Engineer: The target is a RelE/ParE family toxin from a type II toxin-antitoxin system of Leucothrix. The site spans helices, neighbouring strands and the C-terminal tail. The binder is an antibody Fv, numbered sequentially along each chain.

Target: MEVRFTTPALTDLEELRSYLSTRSPSGLANVIRDIEATVKEIPGSINKGLRTPRDDVWEKISPKYQYRIPYYVRENIVYVLRVYHPRREPLNYEDIVNLT

Starting design: VH: EVQLVESGPALVKPTQTLTLTCSFSGFSLSELFMIISWIRQPPGKALEWLALIFSLGHFNYITYSSSLKTRLTISKDTSKSQVVLTMTNMDPVDTATYYCARDSLNPSTPSFYFDLWGRGTLVTVSS VL: QPVLTQPPSASGTPGQRVTISCSGSSSNLDGSVISWYQQVPGTAPKLLIYGNNNRPSGVPDRFSGSKSATSASLAISGLQSEDEADYYCAAQDRIFTLYIVFGGGTKLTVL

Backbone model:
Amino acid sequence: MEVRFTTPALTDLEELRSYLSTRSPSGLANVIRDIEATVKEIPGSINKGLRTPRDDVWEKISPKYQYRIPYYVRENIVYVLRVYHPRREPLNYEDIVNLT
Amino acid sequence: EVQLVESGPALVKPTQTLTLTCSFSGFSLSELFMIISWIRQPPGKALEWLALIFSLGHFNYITYSSSLKTRLTISKDTSKSQVVLTMTNMDPVDTATYYCARDSLNPSTPSFYFDLWGRGTLVTVSS
Amino acid sequence: QPVLTQPPSASGTPGQRVTISCSGSSSNLDGSVISWYQQVPGTAPKLLIYGNNNRPSGVPDRFSGSKSATSASLAISGLQSEDEADYYCAAQDRIFTLYIVFGGGTKLTVL
């Protein structure tokens, strides 16, 4: 099962890189590794993660740094919708898949 | 500043495999998050996107043009600051200038665009 | 894979306003983000407009972009002889960034 990132999810990753690259380069590498490992386990996992207010959206949490990774599956493809930390502004799950 | 430079053979014979290298100058470890595309342009014709590589940590996320996917392979070597494109079974219709370009992300208006282009390298496919 | 259609040519005289259109093969561009590229013959393309209507630093403000549900446009006001070039639109899916397509290009002639 293929994994794809949406534009908002890639934008979240770029903001994370921009913030940490000068403040904590080793921290950035560890956070990216934690997110990467979490995303890779989504395909074929029995454990879908946490439910969200939206029936078709599930959420994985990176175990070390607690990044939340909402995703949905469409046509046998996993779509990573966001990559965010809970201390940031809460997401609006009603429109998380309709970003135009 | 960051620059992209394409390198590879100027002449390839039909059925041979083309290997092109995109090299970065001014590259840093923070550029491990770059999205690089290959684009070609046959003489006097339109731009055609070929492939994209996006890196996340040690893993690469890759997309190919659907019409050419069976002939293309893209890879990234972060230690050499290079992206490599391989295209098999070259044919005279594949004669083109080949560009590498950086896809940039704008968080404010979430969008991707090619903000940096190499100068291109002409590949001629003939006997 | 969607096809972006541009007129093959456009023309104008110095000082005029010219527009170049870009339409999708479907009737709808709502899910797409448009960028525009200028290519002077013999050179690599250069970014002109990104995010439908944003100019990067160094691009004159006489270049502007717009997008509707069905099409996108590049407008060039105060046309100059140096604007003679090929112009390409490119589209990406706003949600699925791993898919990029170029329009067929428009040759702009400055009369």

Analyst: All structures and changes in binding here are computed predictions, with no measurement to confirm them. Each round is compared with the reference, the best design so far.

Engineer: Round 1 changes VH serine 30 to tyrosine, phenylalanine 33 to tyrosine, phenylalanine 54 to tryptophan and glycine 57 to arginine. What happens?

Analyst: The starting design has no reliable placement on the target, so its contacts are unknown. The variant ranks worse. All four side chains grow, but its placement is also uncertain, leaving the loss unexplained.

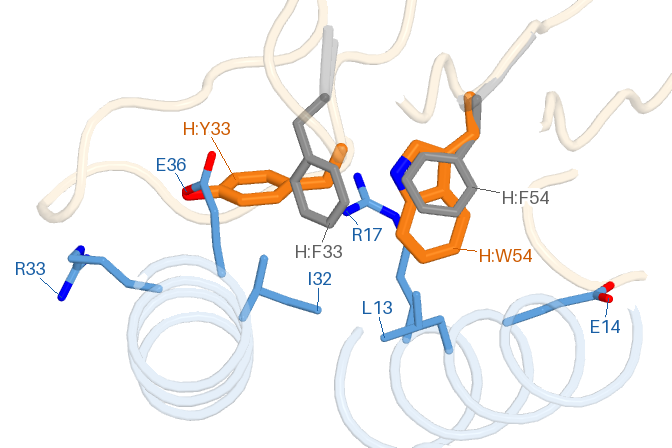
VH phenylalanine 33 to tyrosine and phenylalanine 54 to tryptophan, old binder overlaid on the new pose, with old side chains gray, new ones orange and target residues, including Leu13 and Ile32, blue. Here and below, any dashes link polar atoms that lie close in one sampled model; some don't hold up in repeat predictions, and the text doesn't count them.

Engineer: Round 2 takes VH glycine 57 to tryptophan, leucine 105 to tryptophan and proline 107 to histidine, plus VL leucine 98 to glutamate.

Analyst: Predicted affinity is lower. Added bulk in CDR-H2 and CDR-H3, with a new charge in CDR-L3, yields no dependable complex to interpret.

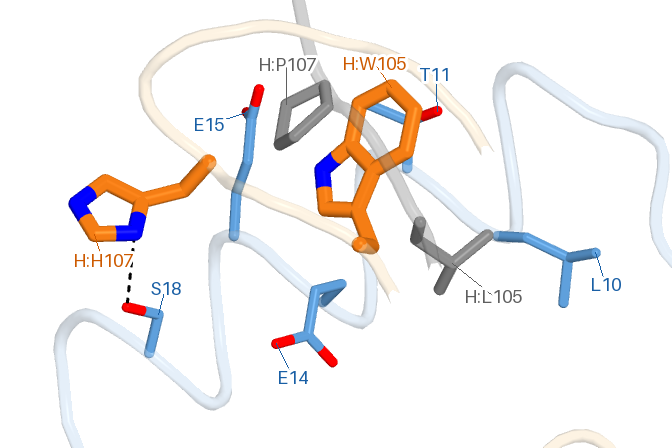
VH leucine 105 to tryptophan and proline 107 to histidine, with target Thr11, Glu14 and Glu15.

Engineer: What about round 3, VH phenylalanine 54 to tyrosine and tyrosine 61 to leucine?

Analyst: This CDR-H2 pair is predicted to be neutral and is not kept. VH Tyr54 rests against target Leu10, and VH Leu61 against target Phe5, but these hydrophobic contacts bring no clear advantage.

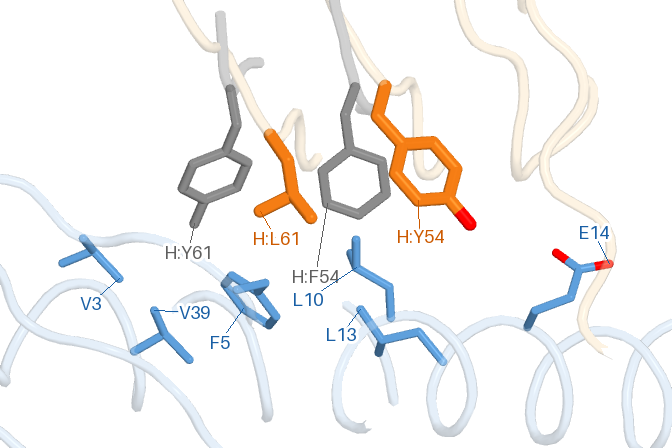
VH tyrosine 61 to leucine and phenylalanine 54 to tyrosine, with target Phe5 and Leu10.

Engineer: Round 4 combines VH phenylalanine 54 to tyrosine and leucine 56 to aspartate with VL glutamine 92 to tyrosine and isoleucine 95 to glutamine.

Analyst: The predicted effect is negative. Making two aliphatic residues polar might remove useful packing, though the pose is too uncertain to tell.

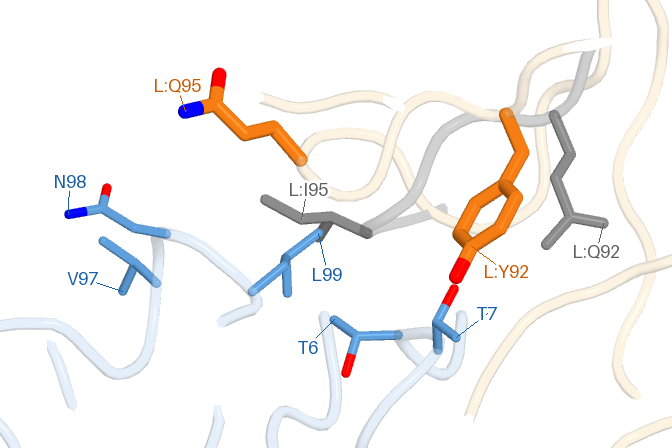
VL isoleucine 95 to glutamine and glutamine 92 to tyrosine, with target Thr7 and Leu99.

Engineer: Round 5 stays in VH: leucine 56 to phenylalanine, tyrosine 61 to isoleucine, proline 107 to valine and serine 111 to asparagine.

Analyst: It ranks about the same, with no trustworthy contacts. The starting design remains the reference.

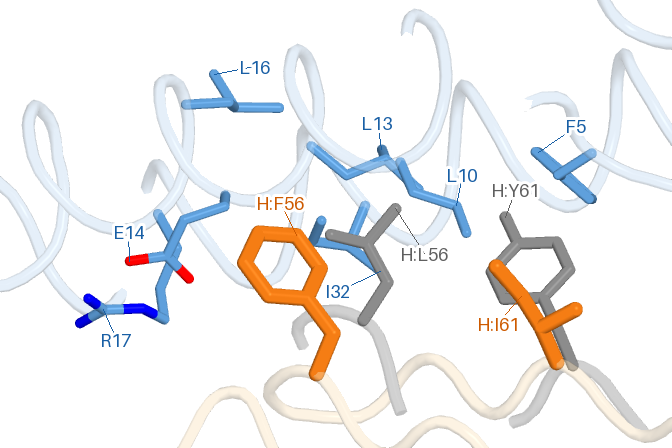
VH leucine 56 to phenylalanine and tyrosine 61 to isoleucine, old binder overlaid on the new pose, with target Phe5 and Leu13.

Engineer: And round 6, VH phenylalanine 33 to leucine with VL threonine 97 to glutamate?

Analyst: Predicted affinity is far higher, and this becomes the reference. In a now well-defined pose, VH Leu33 in CDR-H1 lies against target Glu14, and VL Glu97 in CDR-L3 forms a salt bridge with target Arg4. Leucine may fit the helix more easily than a ring, and the charge pair may help orient the binder, but their contributions cannot be separated.

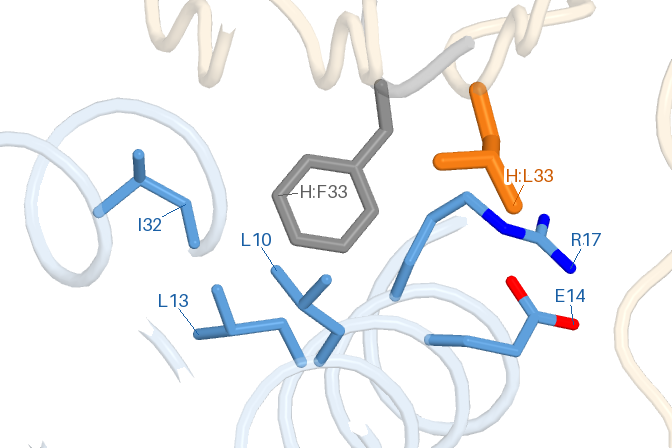
VH phenylalanine 33 to leucine, with target Leu13, Glu14 and Arg17.

Engineer: Round 7 changes VH phenylalanine 54 to tryptophan and VL isoleucine 95 to tryptophan.

Analyst: In the reference, VH Phe54 contacts target Leu10 and Leu13, while VL Ile95 meets target Asn98 and Leu99. The variant ranks far worse. It loses its defined pose, perhaps because one or both indole rings are too large.

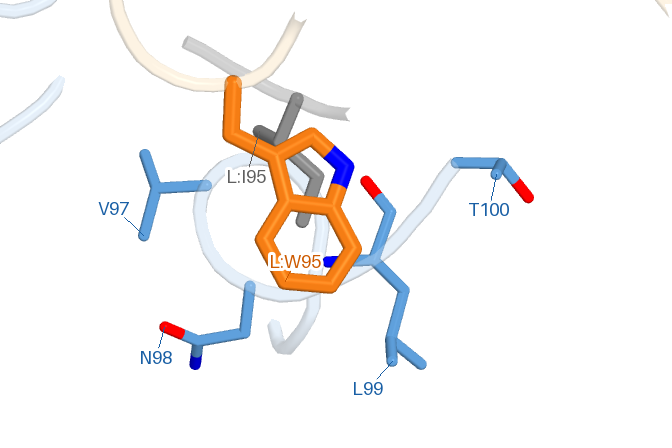
VL isoleucine 95 to tryptophan, overlaid on the earlier pose, with target Asn98 and Leu99.

Engineer: Round 8 is VL phenylalanine 96 to leucine and leucine 98 to lysine.

Analyst: VL Phe96 sits against target Tyr72, Tyr79 and Val97, and VL Leu98 grazes target Thr7 and Leu10. The pair is predicted to be strongly deleterious. The new contacts are uncertain; disturbed packing by the tyrosines, or a charge beside target Leu10, could be responsible.

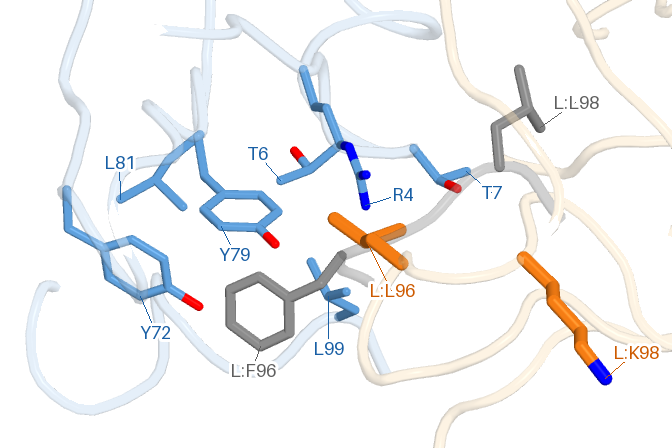
VL phenylalanine 96 to leucine and leucine 98 to lysine, with target Thr7, Tyr72 and Tyr79.

Engineer: How does round 9 fare, with VH phenylalanine 54 to glutamate and serine 111 to valine?

Analyst: VH Phe54 covers target Leu10 and Leu13, whereas VH Ser111 only brushes target Thr7. Predicted affinity is far lower, and no reliable pose emerges. Burying a carboxylate against leucines is a plausible cost, although the valine may contribute.

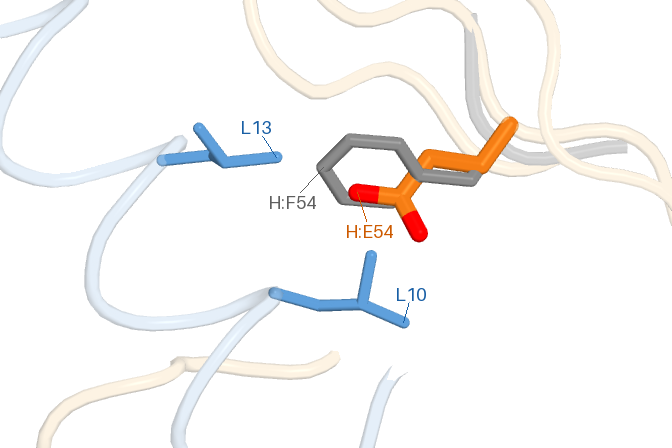
VH phenylalanine 54 to glutamate, overlaid on the earlier pose, with target Leu10 and Leu13.

Engineer: Round 10 takes VH histidine 58 to aspartate, phenylalanine 59 to valine and proline 110 to arginine, plus VL arginine 94 to threonine.

Analyst: VH His58 touches target Ile32 and Arg33; VH Phe59, target Phe5, Leu13, Ile32 and Glu36; and VH Pro110, target Thr7. VL Arg94 skims target Thr7, Pro8 and the tail. The predicted effect is negative.

The binder shifts. VH Asp58 and Val59 make backbone hydrogen bonds to target Glu36, VL Thr94 makes one to target Thr7, and VH Arg110 hardly engages. The short aspartate holds its charge near target Glu36, so repulsion may offset the new bonds.

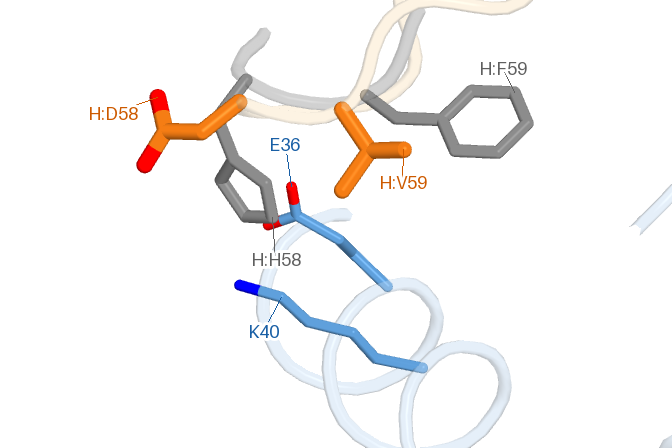
VH phenylalanine 59 to valine and histidine 58 to aspartate, old binder overlaid on the new pose, with target Glu36 and Lys40.

Engineer: Round 11 has VH leucine 105 to valine and proline 107 to valine, with VL isoleucine 95 to proline and phenylalanine 96 to tyrosine.

Analyst: VH Leu105 leans on target Glu14, and VH Pro107 just reaches target Thr11 and Glu15. The VL pair covers the target's tail and two tyrosines. This ranks far worse.

In a shifted pose, both VH valines meet target Thr11, and VL Pro95 makes only glancing contact. VL Tyr96 touches target Thr6, Tyr79 and Leu99, while VH Leu33 trades target Glu14 for Leu13. The rearrangement may be the cost, with no single substitution clearly responsible.

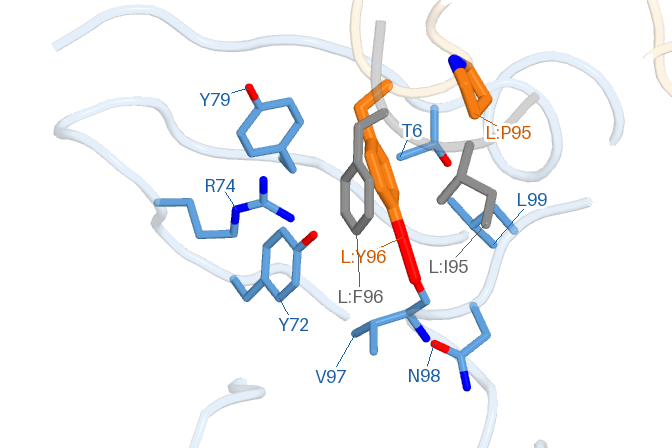
VL phenylalanine 96 to tyrosine and isoleucine 95 to proline, with target Tyr72, Tyr79 and Leu99.

Engineer: Round 12 changes VH leucine 33 to valine and tyrosine 61 to phenylalanine, plus VL glutamine 92 to alanine and phenylalanine 96 to asparagine.

Analyst: VH Leu33 contacts target Glu14. VH Tyr61 lies against target Arg4, Phe5 and Leu10, hydrogen bonding to the Phe5 backbone. VL Gln92 bonds to target Thr7, and VL Phe96 covers the tyrosine patch. The predicted effect is strongly negative. The pose becomes uncertain, plausibly because hydrogen-bonding groups and nonpolar surface disappear together.

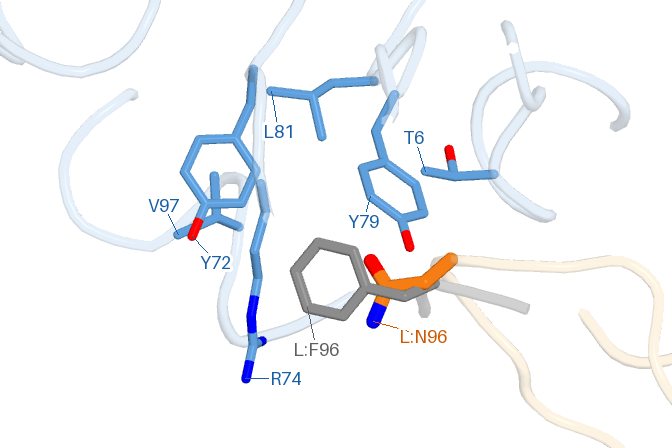
VL phenylalanine 96 to asparagine, overlaid on the earlier pose, with target Tyr72, Tyr79 and Val97.

Engineer: Round 13 brings VH phenylalanine 59 to serine, leucine 105 to isoleucine and proline 107 to threonine, with VL isoleucine 95 to proline.

Analyst: VH Phe59 spans target Phe5, Leu13, Ile32 and Glu36. VH Leu105 meets target Glu14, VH Pro107 grazes that helix, and VL Ile95 contacts the tail. The set is predicted to be beneficial and becomes the reference.

VH Ser59 hydrogen bonds to target Glu36 through both backbone and side chain. VH Ile105 reaches target Leu10 and Glu14, and VH Thr107 settles against target Thr11, Glu14 and Glu15. VL Pro95 makes a backbone hydrogen bond to target Thr7. A hydroxyl suits a carboxylate partner, which may explain part of the gain. The same proline appears in round 11, so its surroundings probably matter.

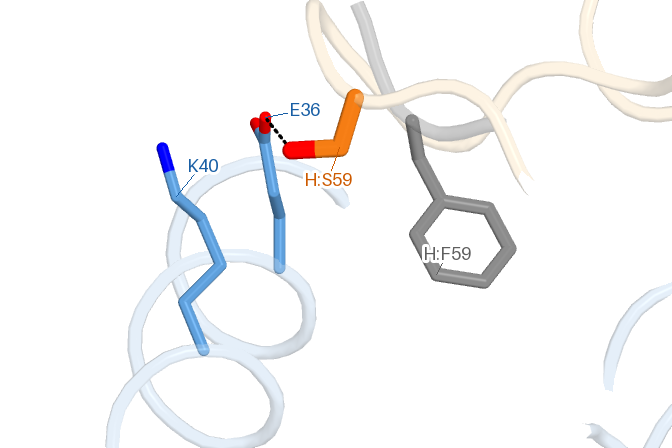
VH phenylalanine 59 to serine, old binder overlaid on the new pose, with target Glu36 and Lys40.

Engineer: Round 14 is all VH: leucine 32 to proline, phenylalanine 54 to valine, histidine 58 to glutamate and proline 110 to serine.

Analyst: Here VH Leu32 touches target Arg17 and Ile32; VH Phe54, target Phe5 and Leu10; and VH Pro110, target Thr11. The VH His58 backbone bonds to target Glu36. Predicted affinity is higher, and all four carry forward.

VH Pro32 rests on target Leu28 and Ile32, VH Val54 retains target Leu10, and VH Ser110 adds a possibly helpful hydrogen bond to target Thr11. VH Glu58 keeps the backbone bond. Being longer than aspartate, it may hold its charge clear of target Glu36.

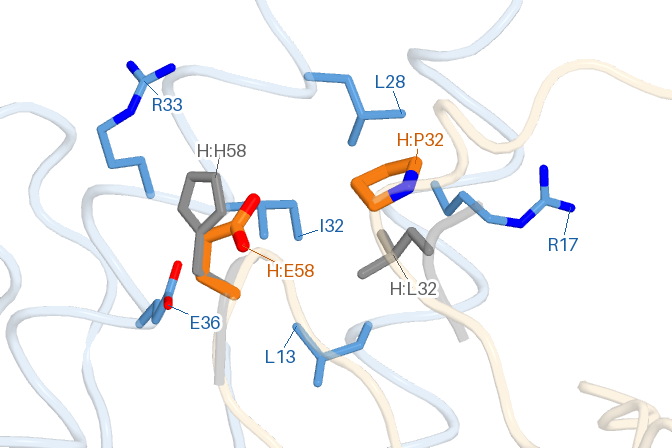
VH leucine 32 to proline and histidine 58 to glutamate, with target Leu28, Ile32 and Glu36.

Engineer: Round 15 takes VH tyrosine 61 to valine and serine 110 to valine, plus VL phenylalanine 96 to valine and leucine 98 to isoleucine.

Analyst: VH Tyr61 covers target Val3, Phe5 and Val39, and VH Ser110 bonds to target Thr11. VL Phe96 contacts target Thr6, Tyr72, Leu81, Val97 and Leu99, with a backbone bond to Thr7. VL Leu98 meets target Thr7 and Leu10. The variant ranks far worse.

VH Val61 retains only target Phe5, VH Val110 packs without the hydrogen bond, and both VL residues touch only lightly. Looser packing probably contributes, and a regained salt bridge from VL Glu97 to target Arg4 does not compensate.

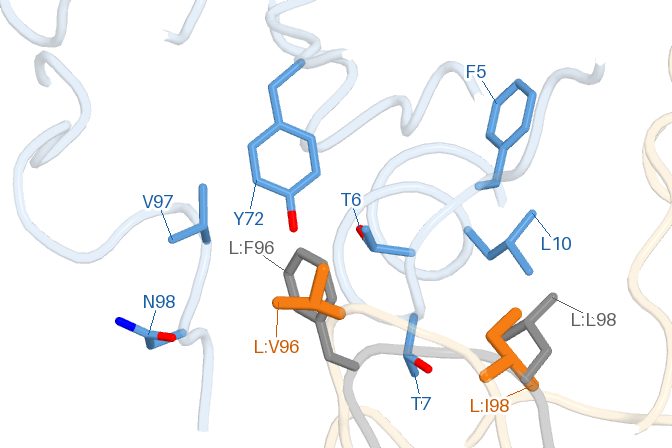
VL phenylalanine 96 to valine and leucine 98 to isoleucine, with target Thr7, Leu10 and Tyr72.

Engineer: Round 16 changes VH glycine 57 to leucine, glutamate 58 to serine and isoleucine 105 to leucine, with VL phenylalanine 96 to proline.

Analyst: VH Gly57 brushes target Ile32 and Glu36, VH Glu58 bonds to that glutamate, and VH Ile105 contacts target Leu10, Thr11 and Glu14. VL Phe96 fills the patch just described. The set is predicted to be neutral, so the reference stands.

VH Leu57 meets target Ala29, Ile32 and Arg33, VH Ser58 adds a side-chain bond to target Glu36, and VH Leu105 loses target Thr11. VL Pro96 covers just target Tyr79 and Leu99, while the VL Glu97 salt bridge returns. Gains elsewhere may balance the lost ring.

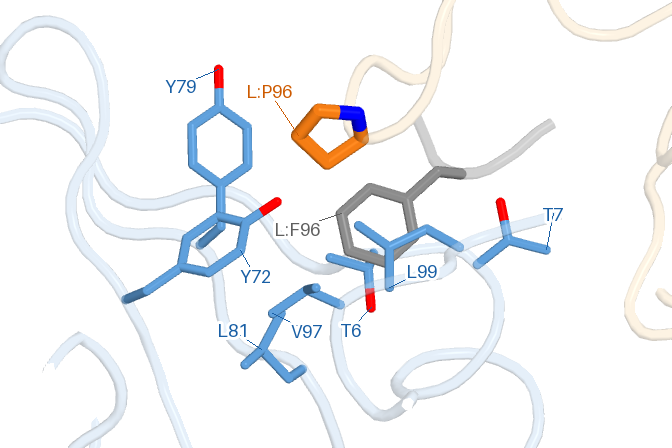
VL phenylalanine 96 to proline, with target Tyr72, Tyr79 and Leu99.

Engineer: Which design is best overall?

Analyst: The round 14 design, which also carries the substitutions of rounds 6 and 13. It ranks far better than the start, with a confidently predicted interface.

Its sequence: VH: EVQLVESGPALVKPTQTLTLTCSFSGFSLSEPLMIISWIRQPPGKALEWLALIVSLGESNYITYSSSLKTRLTISKDTSKSQVVLTMTNMDPVDTATYYCARDSINTSTSSFYFDLWGRGTLVTVSS VL: QPVLTQPPSASGTPGQRVTISCSGSSSNLDGSVISWYQQVPGTAPKLLIYGNNNRPSGVPDRFSGSKSATSASLAISGLQSEDEADYYCAAQDRPFELYIVFGGGTKLTVL

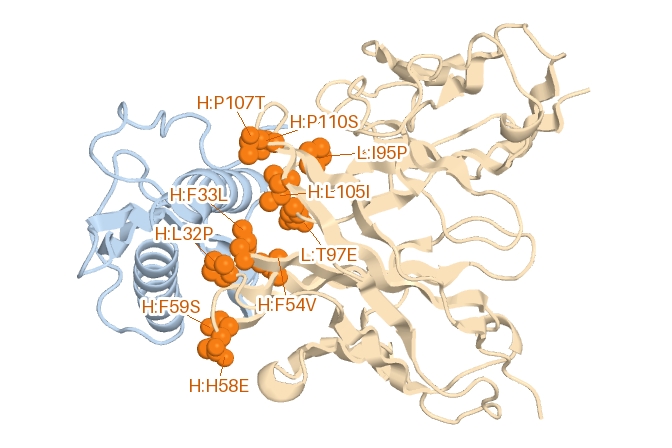
The whole final complex, target pale blue and binder pale orange, with side chains that differ from the start as orange spheres.

Engineer: What does this target want from a binder?

Analyst: Substitutions come in groups throughout, so individual preferences are inferences. The predictions favor compact nonpolar side chains, VH Pro32, Leu33, Val54, Leu56 and Ile105, over target Leu10, Leu13 and Ile32. They favor small hydroxyl residues at polar spots: VH Ser59 at target Glu36, and VH Thr107 and Ser110 around target Thr11.

Aromatics cover the flanks, with VH Tyr61 on target Val3 and Phe5, and VL Phe96 between target Tyr72 and the tail. Target Thr7 takes hydrogen bonds from VL Gln92 and the CDR-L3 backbone, and packing from VH Phe112 and VL Leu98. VL Glu97 is retained, though its salt bridge is absent from the final model.

The predictions disfavor tryptophan or glutamate at VH 54, aspartate at VH 58 and charge at VL 98. They also favor keeping VL Phe96: every set replacing it ranks far worse, except one that adds contacts around target Ile32 and Glu36 and only draws level.